Design review of a minibinder against a Streptomyces anti-anti-sigma factor

The target is an anti-anti-sigma factor from Streptomyces. Its binding site spans helices and neighbouring loops, mixing hydrophobic side chains with polar and charged ones.

Target sequence: MIRYRGSGRATVYLEGEIDRTTVPAVRAALAACVANGVTEIDVELAAVGFCDASGLNVFLEVSQHLAASEGELRLHHPAPVVSRLLDLTGTGFLLAEESSGVEQPPAETTQPSSGAA

Starting binder, a helical design of 71 residues: SSSRRKRVYRLFALFMQYYEDIDAEGAIKTLVELLHIESEEDIRDLYEFLRLMGFDISEEEFYRKLRRVLQ

All structures and binding outcomes here are computed, and none has been checked by experiment. Each trial applies two swaps to the working design, the best so far, so an outcome belongs to the pair. Swaps carry forward only where stated.

Trial 1. K6H+Y9W alters binder helix 1. Lys6 forms a salt bridge and a hydrogen bond with target Asp87 and rests against Leu88, Thr89 and Gly90; Tyr9 touches target Thr89. After these swaps, the binder is predicted to bind more loosely. No reliable pose emerges. Histidine may lack lysine's reach and charge, and tryptophan may be too bulky.

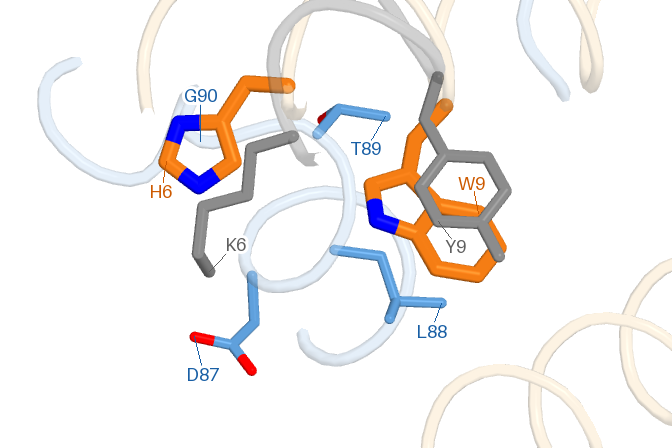
K6H+Y9W, with old side chains in gray, new ones in orange, and target Asp87, Leu88, Thr89 and Gly90 in blue. Throughout, dashed lines are the polar contacts of just the one model drawn; the text goes by what most predictions agree on, which may be fewer bonds.

Trial 2. R10N+A13Y replaces Arg10, which lies against target Thr89 and Thr91, and Ala13, whose backbone hydrogen-bonds to target Asn57. The modelled interaction loses strength against the working design. The binder's placement is uncertain; a tyrosine ring may not fit where alanine sat.

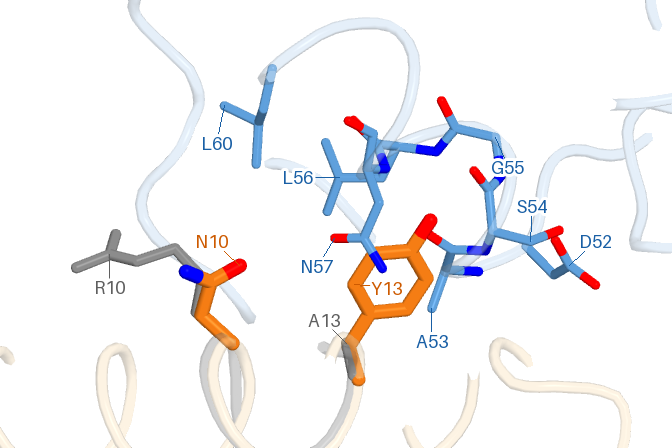
R10N+A13Y laid onto the earlier pose, near target Ala53, Leu56, Asn57 and Leu60.

Trial 3. Y9F+A13V removes the hydroxyl from Tyr9, beside target Thr89, and enlarges Ala13, beside target Asn57. In predicted binding, the variant is superior, and it becomes the working design. Phe9 touches target Leu88 and Thr89, while Val13 keeps the backbone bond and reaches target Ala53 and Leu56. Better hydrophobic packing probably outweighs the loss of binder Lys6's hydrogen bond.

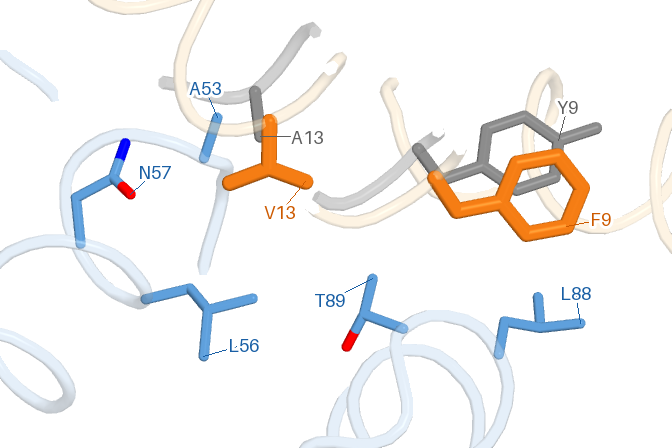
Y9F+A13V with target Ala53, Leu56, Asn57, Leu88 and Thr89.

Trial 4. R10Q+E20L neutralizes Arg10, now touching target Thr91, and loop residue Glu20, which pairs with target Arg20. If these swaps are introduced, the computed verdict is severe impairment. No dependable pose shows why, though losing arginine's reach or the salt bridge could contribute.

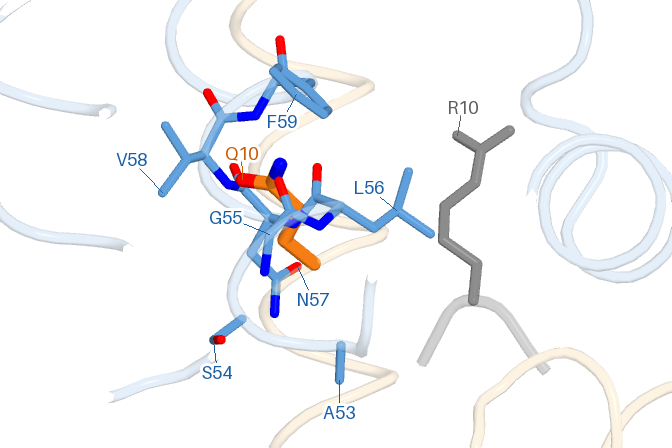
R10Q laid onto the earlier pose, with target Ala53 through Phe59.

Trial 5. V13P+F49Y changes Val13, seated against target Ala53 and Leu56, and Phe49 in helix 3, which grazes target Leu88 and Thr89. Compared with the working design, the variant shows a large loss of predicted affinity. Its contacts are unresolved. Proline may distort helix 1, and tyrosine may bury an unpaired hydroxyl.

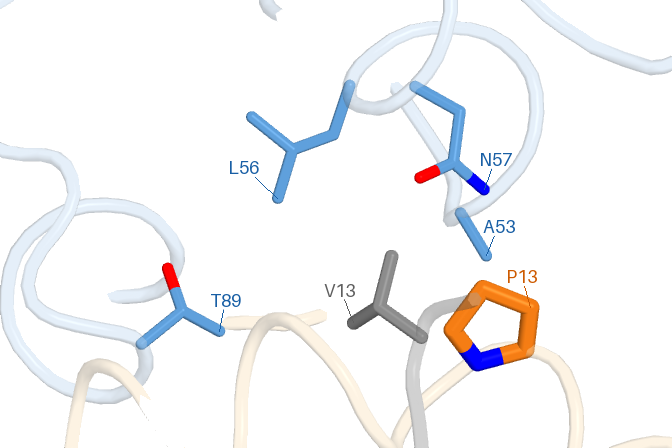
V13P laid onto the earlier pose, with target Ala53, Leu56, Asn57 and Thr89.

Trial 6. F9M+R10E replaces the ring lying on target Leu88 and Thr89 and reverses the charge beside target Thr91. After these swaps, the binder is expected to bind far more loosely. It cannot be placed with confidence. Flexible methionine and shorter, acidic glutamate may cover this surface poorly.

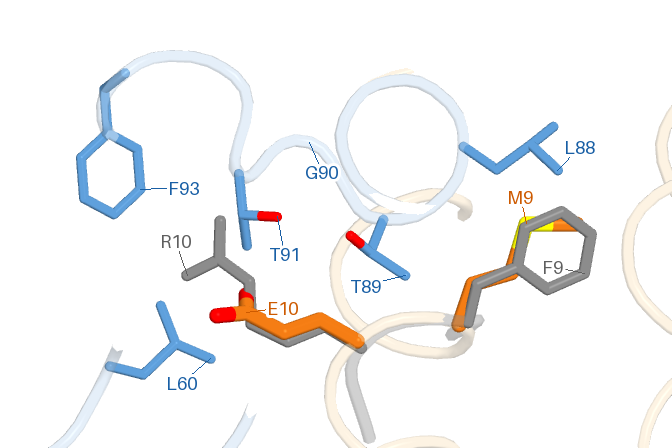
F9M+R10E laid onto the earlier pose, near target Leu60 and Leu88 through Thr91.

Trial 7. K6A+F9M removes both the lysine paired with target Asp87 and the ring on target Leu88 and Thr89. The predicted interaction loses much of its strength. No convincing pose remains, perhaps because neighbouring turns of helix 1 lose their hold together.

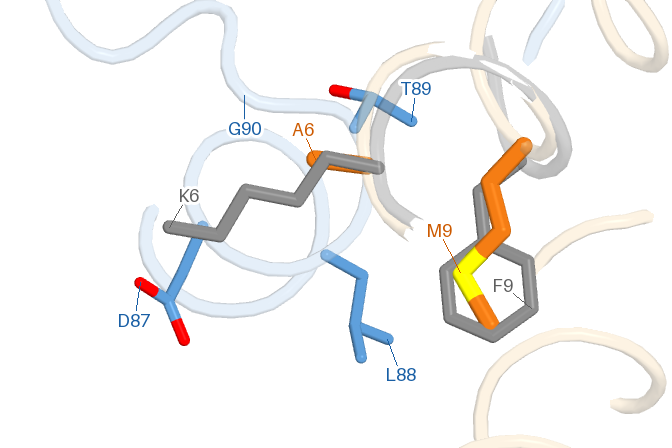
K6A+F9M with target Asp87 through Gly90.

Trial 8. K6A+F49I again removes the partner of target Asp87, and replaces Phe49, in light contact with target Leu88 and Thr89. In predicted binding, the variant is on par with the working design, which stays. Ala6 touches only target Thr89, Ile49 meets target Leu88, and binder Leu52 gains a backbone hydrogen bond with target Ala53. Either the salt bridge is dispensable or these gains offset it.

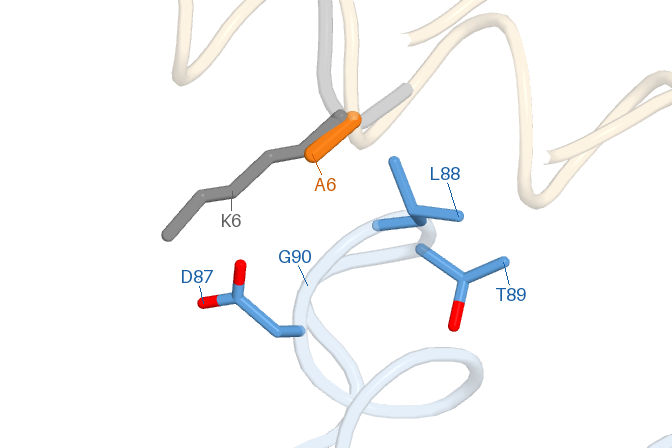
K6A with target Asp87 through Gly90.

Trial 9. L52F+K65M changes Leu52 in helix 3, touching target Arg84, and Lys65 in helix 4, which has no lasting target contact. With these swaps, the computed verdict is a large improvement, and both carry forward. Phe52 nestles among target Phe50, Val81, Leu85 and Leu88, and its backbone bonds to that of Ala53. Binder Lys6 regains its hydrogen bond, while Val13 and Leu14 pack against target Asn57 and Leu60, respectively. Met65 makes no steady contact, so the ring filling a hydrophobic patch is a plausible explanation, though neither swap is tested alone.

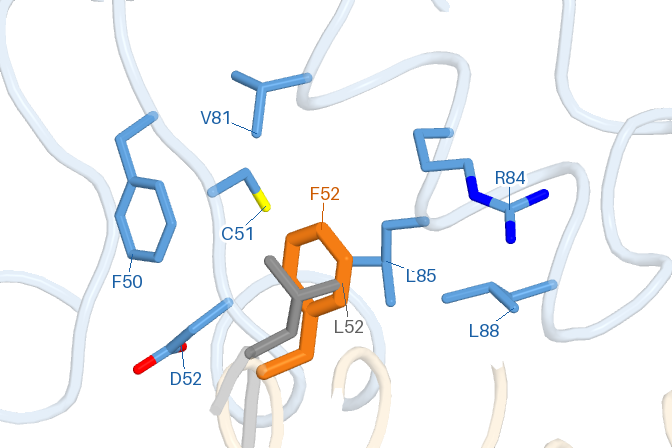
L52F, with the old binder laid onto the new pose, near target Phe50, Val81, Arg84, Leu85 and Leu88.

Trial 10. F9M+F52Y replaces Phe9, on target Leu88 and Thr89, and adds a hydroxyl to the ring in that hydrophobic patch. Relative to the working design, the variant shows a loss of modelled affinity. Met9 keeps the same partners and Tyr52 hydrogen-bonds to the target's Val81 backbone, but binder Val13, Leu14 and Met16 lose packing, while Gln17 and Met53 gain some. The new bond may not repay a poorer seating of helix 1.

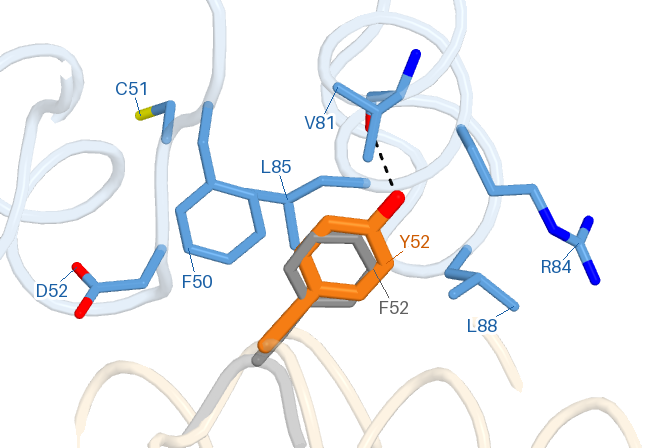
F52Y near target Phe50, Val81, Arg84, Leu85 and Leu88.

Trial 11. T30K+E33S changes helix 2 residues that make no sustained contact with the target. After these swaps, the binder is predicted to bind more tightly, and both join the working design. Neither new residue engages the target, although binder Met53 now touches target Ala53. The contacts do not readily explain the gain.

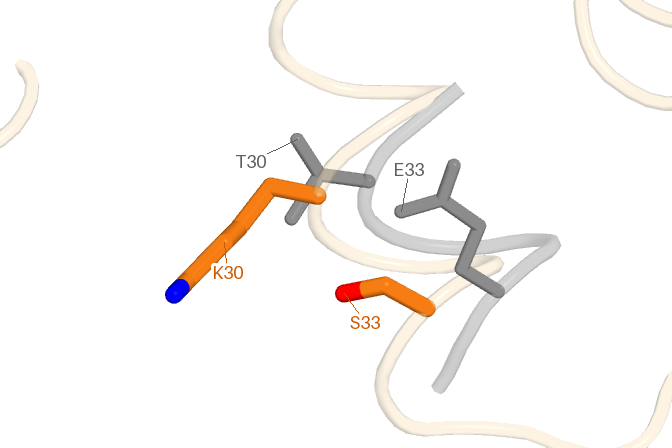
T30K+E33S, with no target residue close enough to draw.

Trial 12. K6F+Q17L puts hydrophobic side chains in place of Lys6, bonded to target Asp87, and Gln17, which has no regular target partner. The modelled interaction weakens greatly against the working design. The pose is unreliable. Phenylalanine cannot make lysine's polar bonds, and its bulk may be harder to accommodate than alanine.

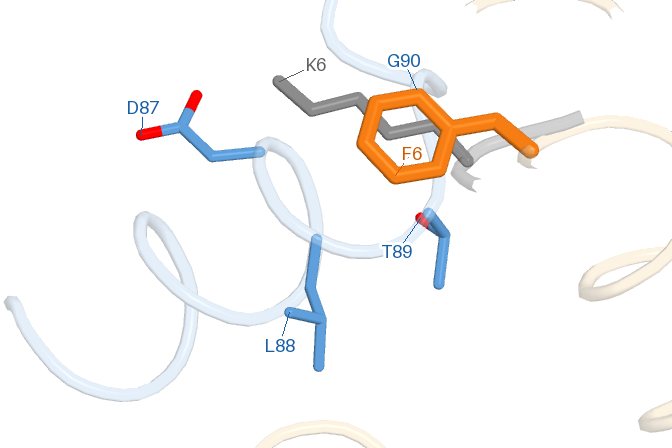
K6F with target Asp87 through Gly90.

Trial 13. R10E+V13G alters Arg10, on target Thr89 and Thr91, and Val13, on target Ala53, Leu56 and Asn57. In expected binding, the variant is far inferior. No clear pose results. Glycine removes valine's packing and may loosen the helix, and the charge reversal may add to the cost.

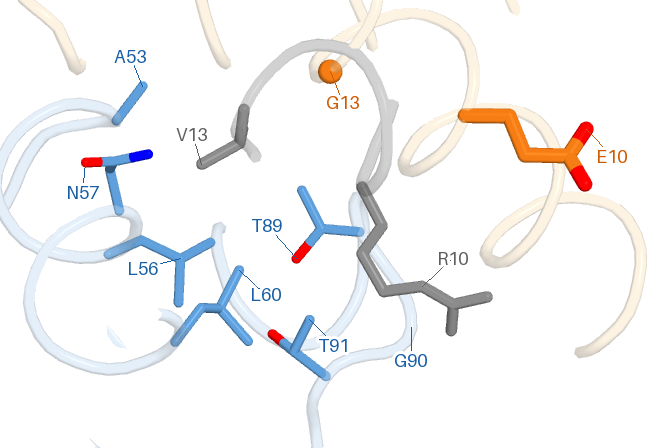
R10E+V13G laid onto the earlier pose, near target Ala53, Leu56, Asn57, Thr89 and Thr91.

Trial 14. K6H+E48S replaces two salt-bridging residues: Lys6, paired with target Asp87, and Glu48 in helix 3, paired with target Arg84. With both introduced, the predicted verdict is major impairment. His6 still hydrogen-bonds to the target's Asp87 backbone and Ser48 bonds to target Arg84, but both salt bridges vanish, and binder Arg10, Leu14 and Met16 lose contacts. Hydrogen bonds apparently cannot replace both charge pairs.

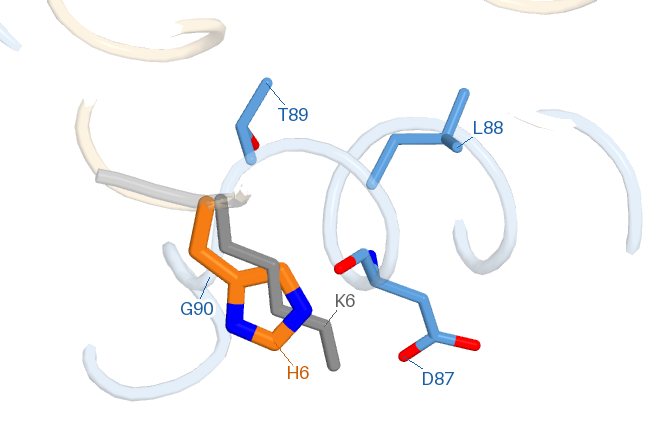
K6H with target Asp87 through Gly90.

Trial 15. R10W+E48S changes the arginine on target Thr89 and Thr91 and the glutamate paired with target Arg84. Against the working design, the variant shows a steep drop in computed affinity. Its placement is unresolved; a bulky indole and a missing charge pair could both contribute.

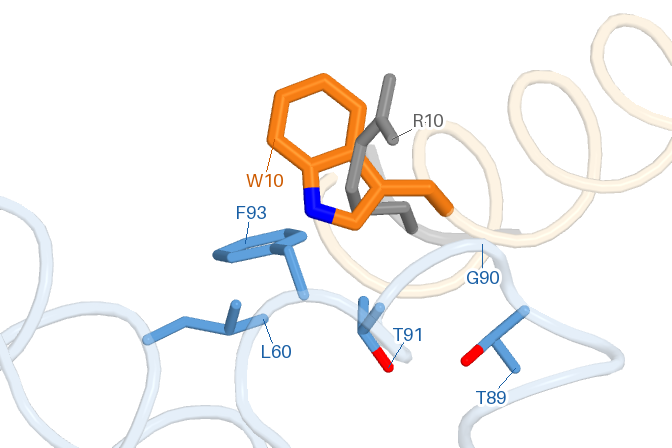
R10W with target Leu60, Thr89, Gly90, Thr91 and Phe93.

Trial 16. V13T+L14F alters Val13, against target Ala53, Leu56 and Asn57, and Leu14, against target Leu60; both backbones bond to target Asn57. After these swaps, predicted binding is much looser. No trustworthy pose appears. Threonine resembles valine in shape, so its polarity or crowding by Phe14 may be responsible.

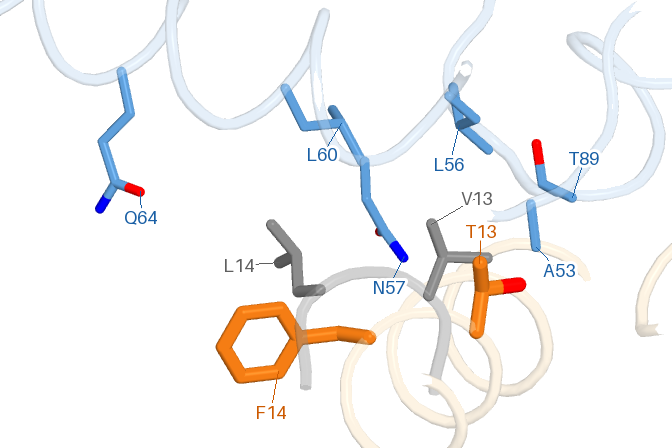
V13T+L14F near target Ala53, Leu56, Asn57, Leu60 and Gln64.

Trial 17. V13Q+M16S puts polar residues in place of Val13, beside target Leu56, and Met16, which covers target Ala53, Ser54 and Asn57. The interaction is expected to lose much of its strength. The new contacts are uncertain, but this target helix probably needs nonpolar cover.

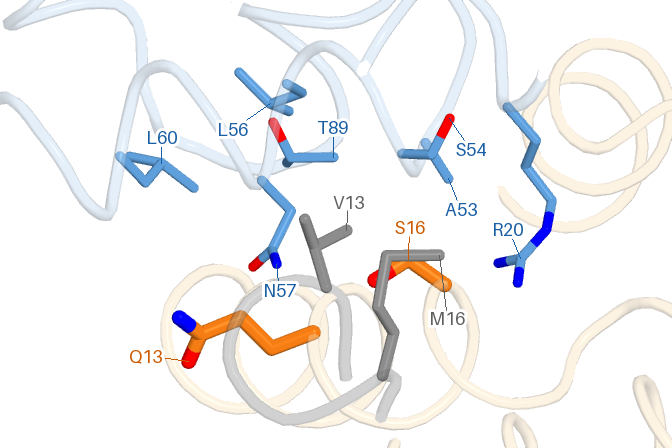
V13Q+M16S near target Ala53, Ser54, Leu56 and Asn57.

Trial 18. R10K+L14Q keeps the positive charge beside target Thr89 and Thr91 and makes the partner of target Leu60 polar. In modelled binding, the variant is inferior. Lys10 additionally reaches target Leu60 and Phe93, and Gln14 still touches Leu60, but binder Lys6 and Val13 lose hydrogen bonds. Glutamine may suit its hydrophobic neighbour poorly, or lysine may shift the helix.

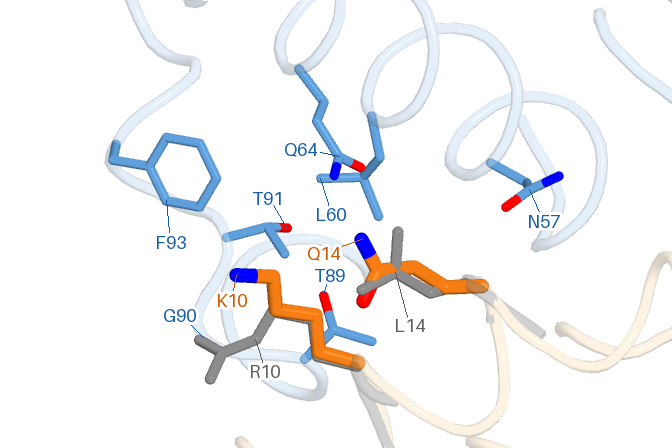
R10K+L14Q near target Asn57, Leu60, Thr89, Thr91 and Phe93.

The best design comes from trial 11 and carries Y9F+A13V+T30K+E33S+L52F+K65M. It is predicted to bind far better than the start, with a confidently modelled interface.

Final sequence: SSSRRKRVFRLFVLFMQYYEDIDAEGAIKKLVSLLHIESEEDIRDLYEFLRFMGFDISEEEFYRMLRRVLQ

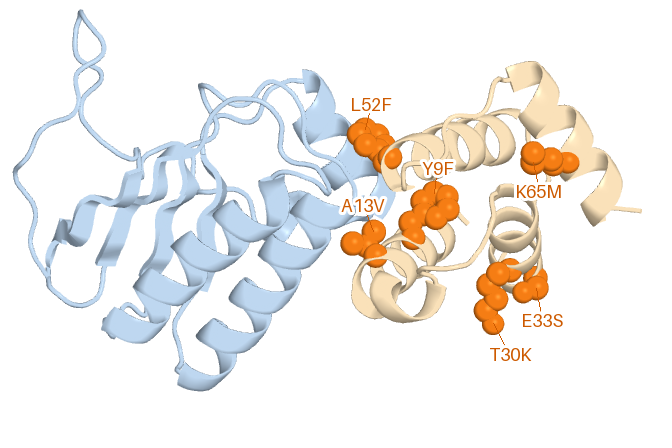
The final complex, with the target pale blue, the binder pale orange and side chains that differ from the start as orange spheres.

The predictions favor a hydrophobic centre, supplied by binder helices 1 and 3 and bordered by complementary charges. That means phenylalanine at binder position 52 against target Val81, Leu85 and Leu88; phenylalanine at 9 against target Leu88 and Thr89; and compact, nonpolar valine at 13 against target Ala53 and Leu56. Binder Leu14, Met16 and Met53 extend the cover along the target helix from Ala53 to Leu60, where Asn57 bonds to the binder's backbone.

Around this centre, the models favor Lys6 opposite target Asp87, Asp45 and Glu48 opposite target Arg84, and Arg10 along target Thr89 and Thr91. Lys6 gives way to alanine without predicted cost only alongside F49I. Away from the interface, Lys30 and Ser33 are favored together, for unclear reasons.

Because the swaps come in pairs, blame for any one is tentative. Still, the predictions argue against replacing Arg10, putting methionine or tryptophan at 9, placing bulky, polar or helix-breaking residues at 13, adding polar groups to the hydrophobic centre, and giving up the Lys6 and Glu48 salt bridges together.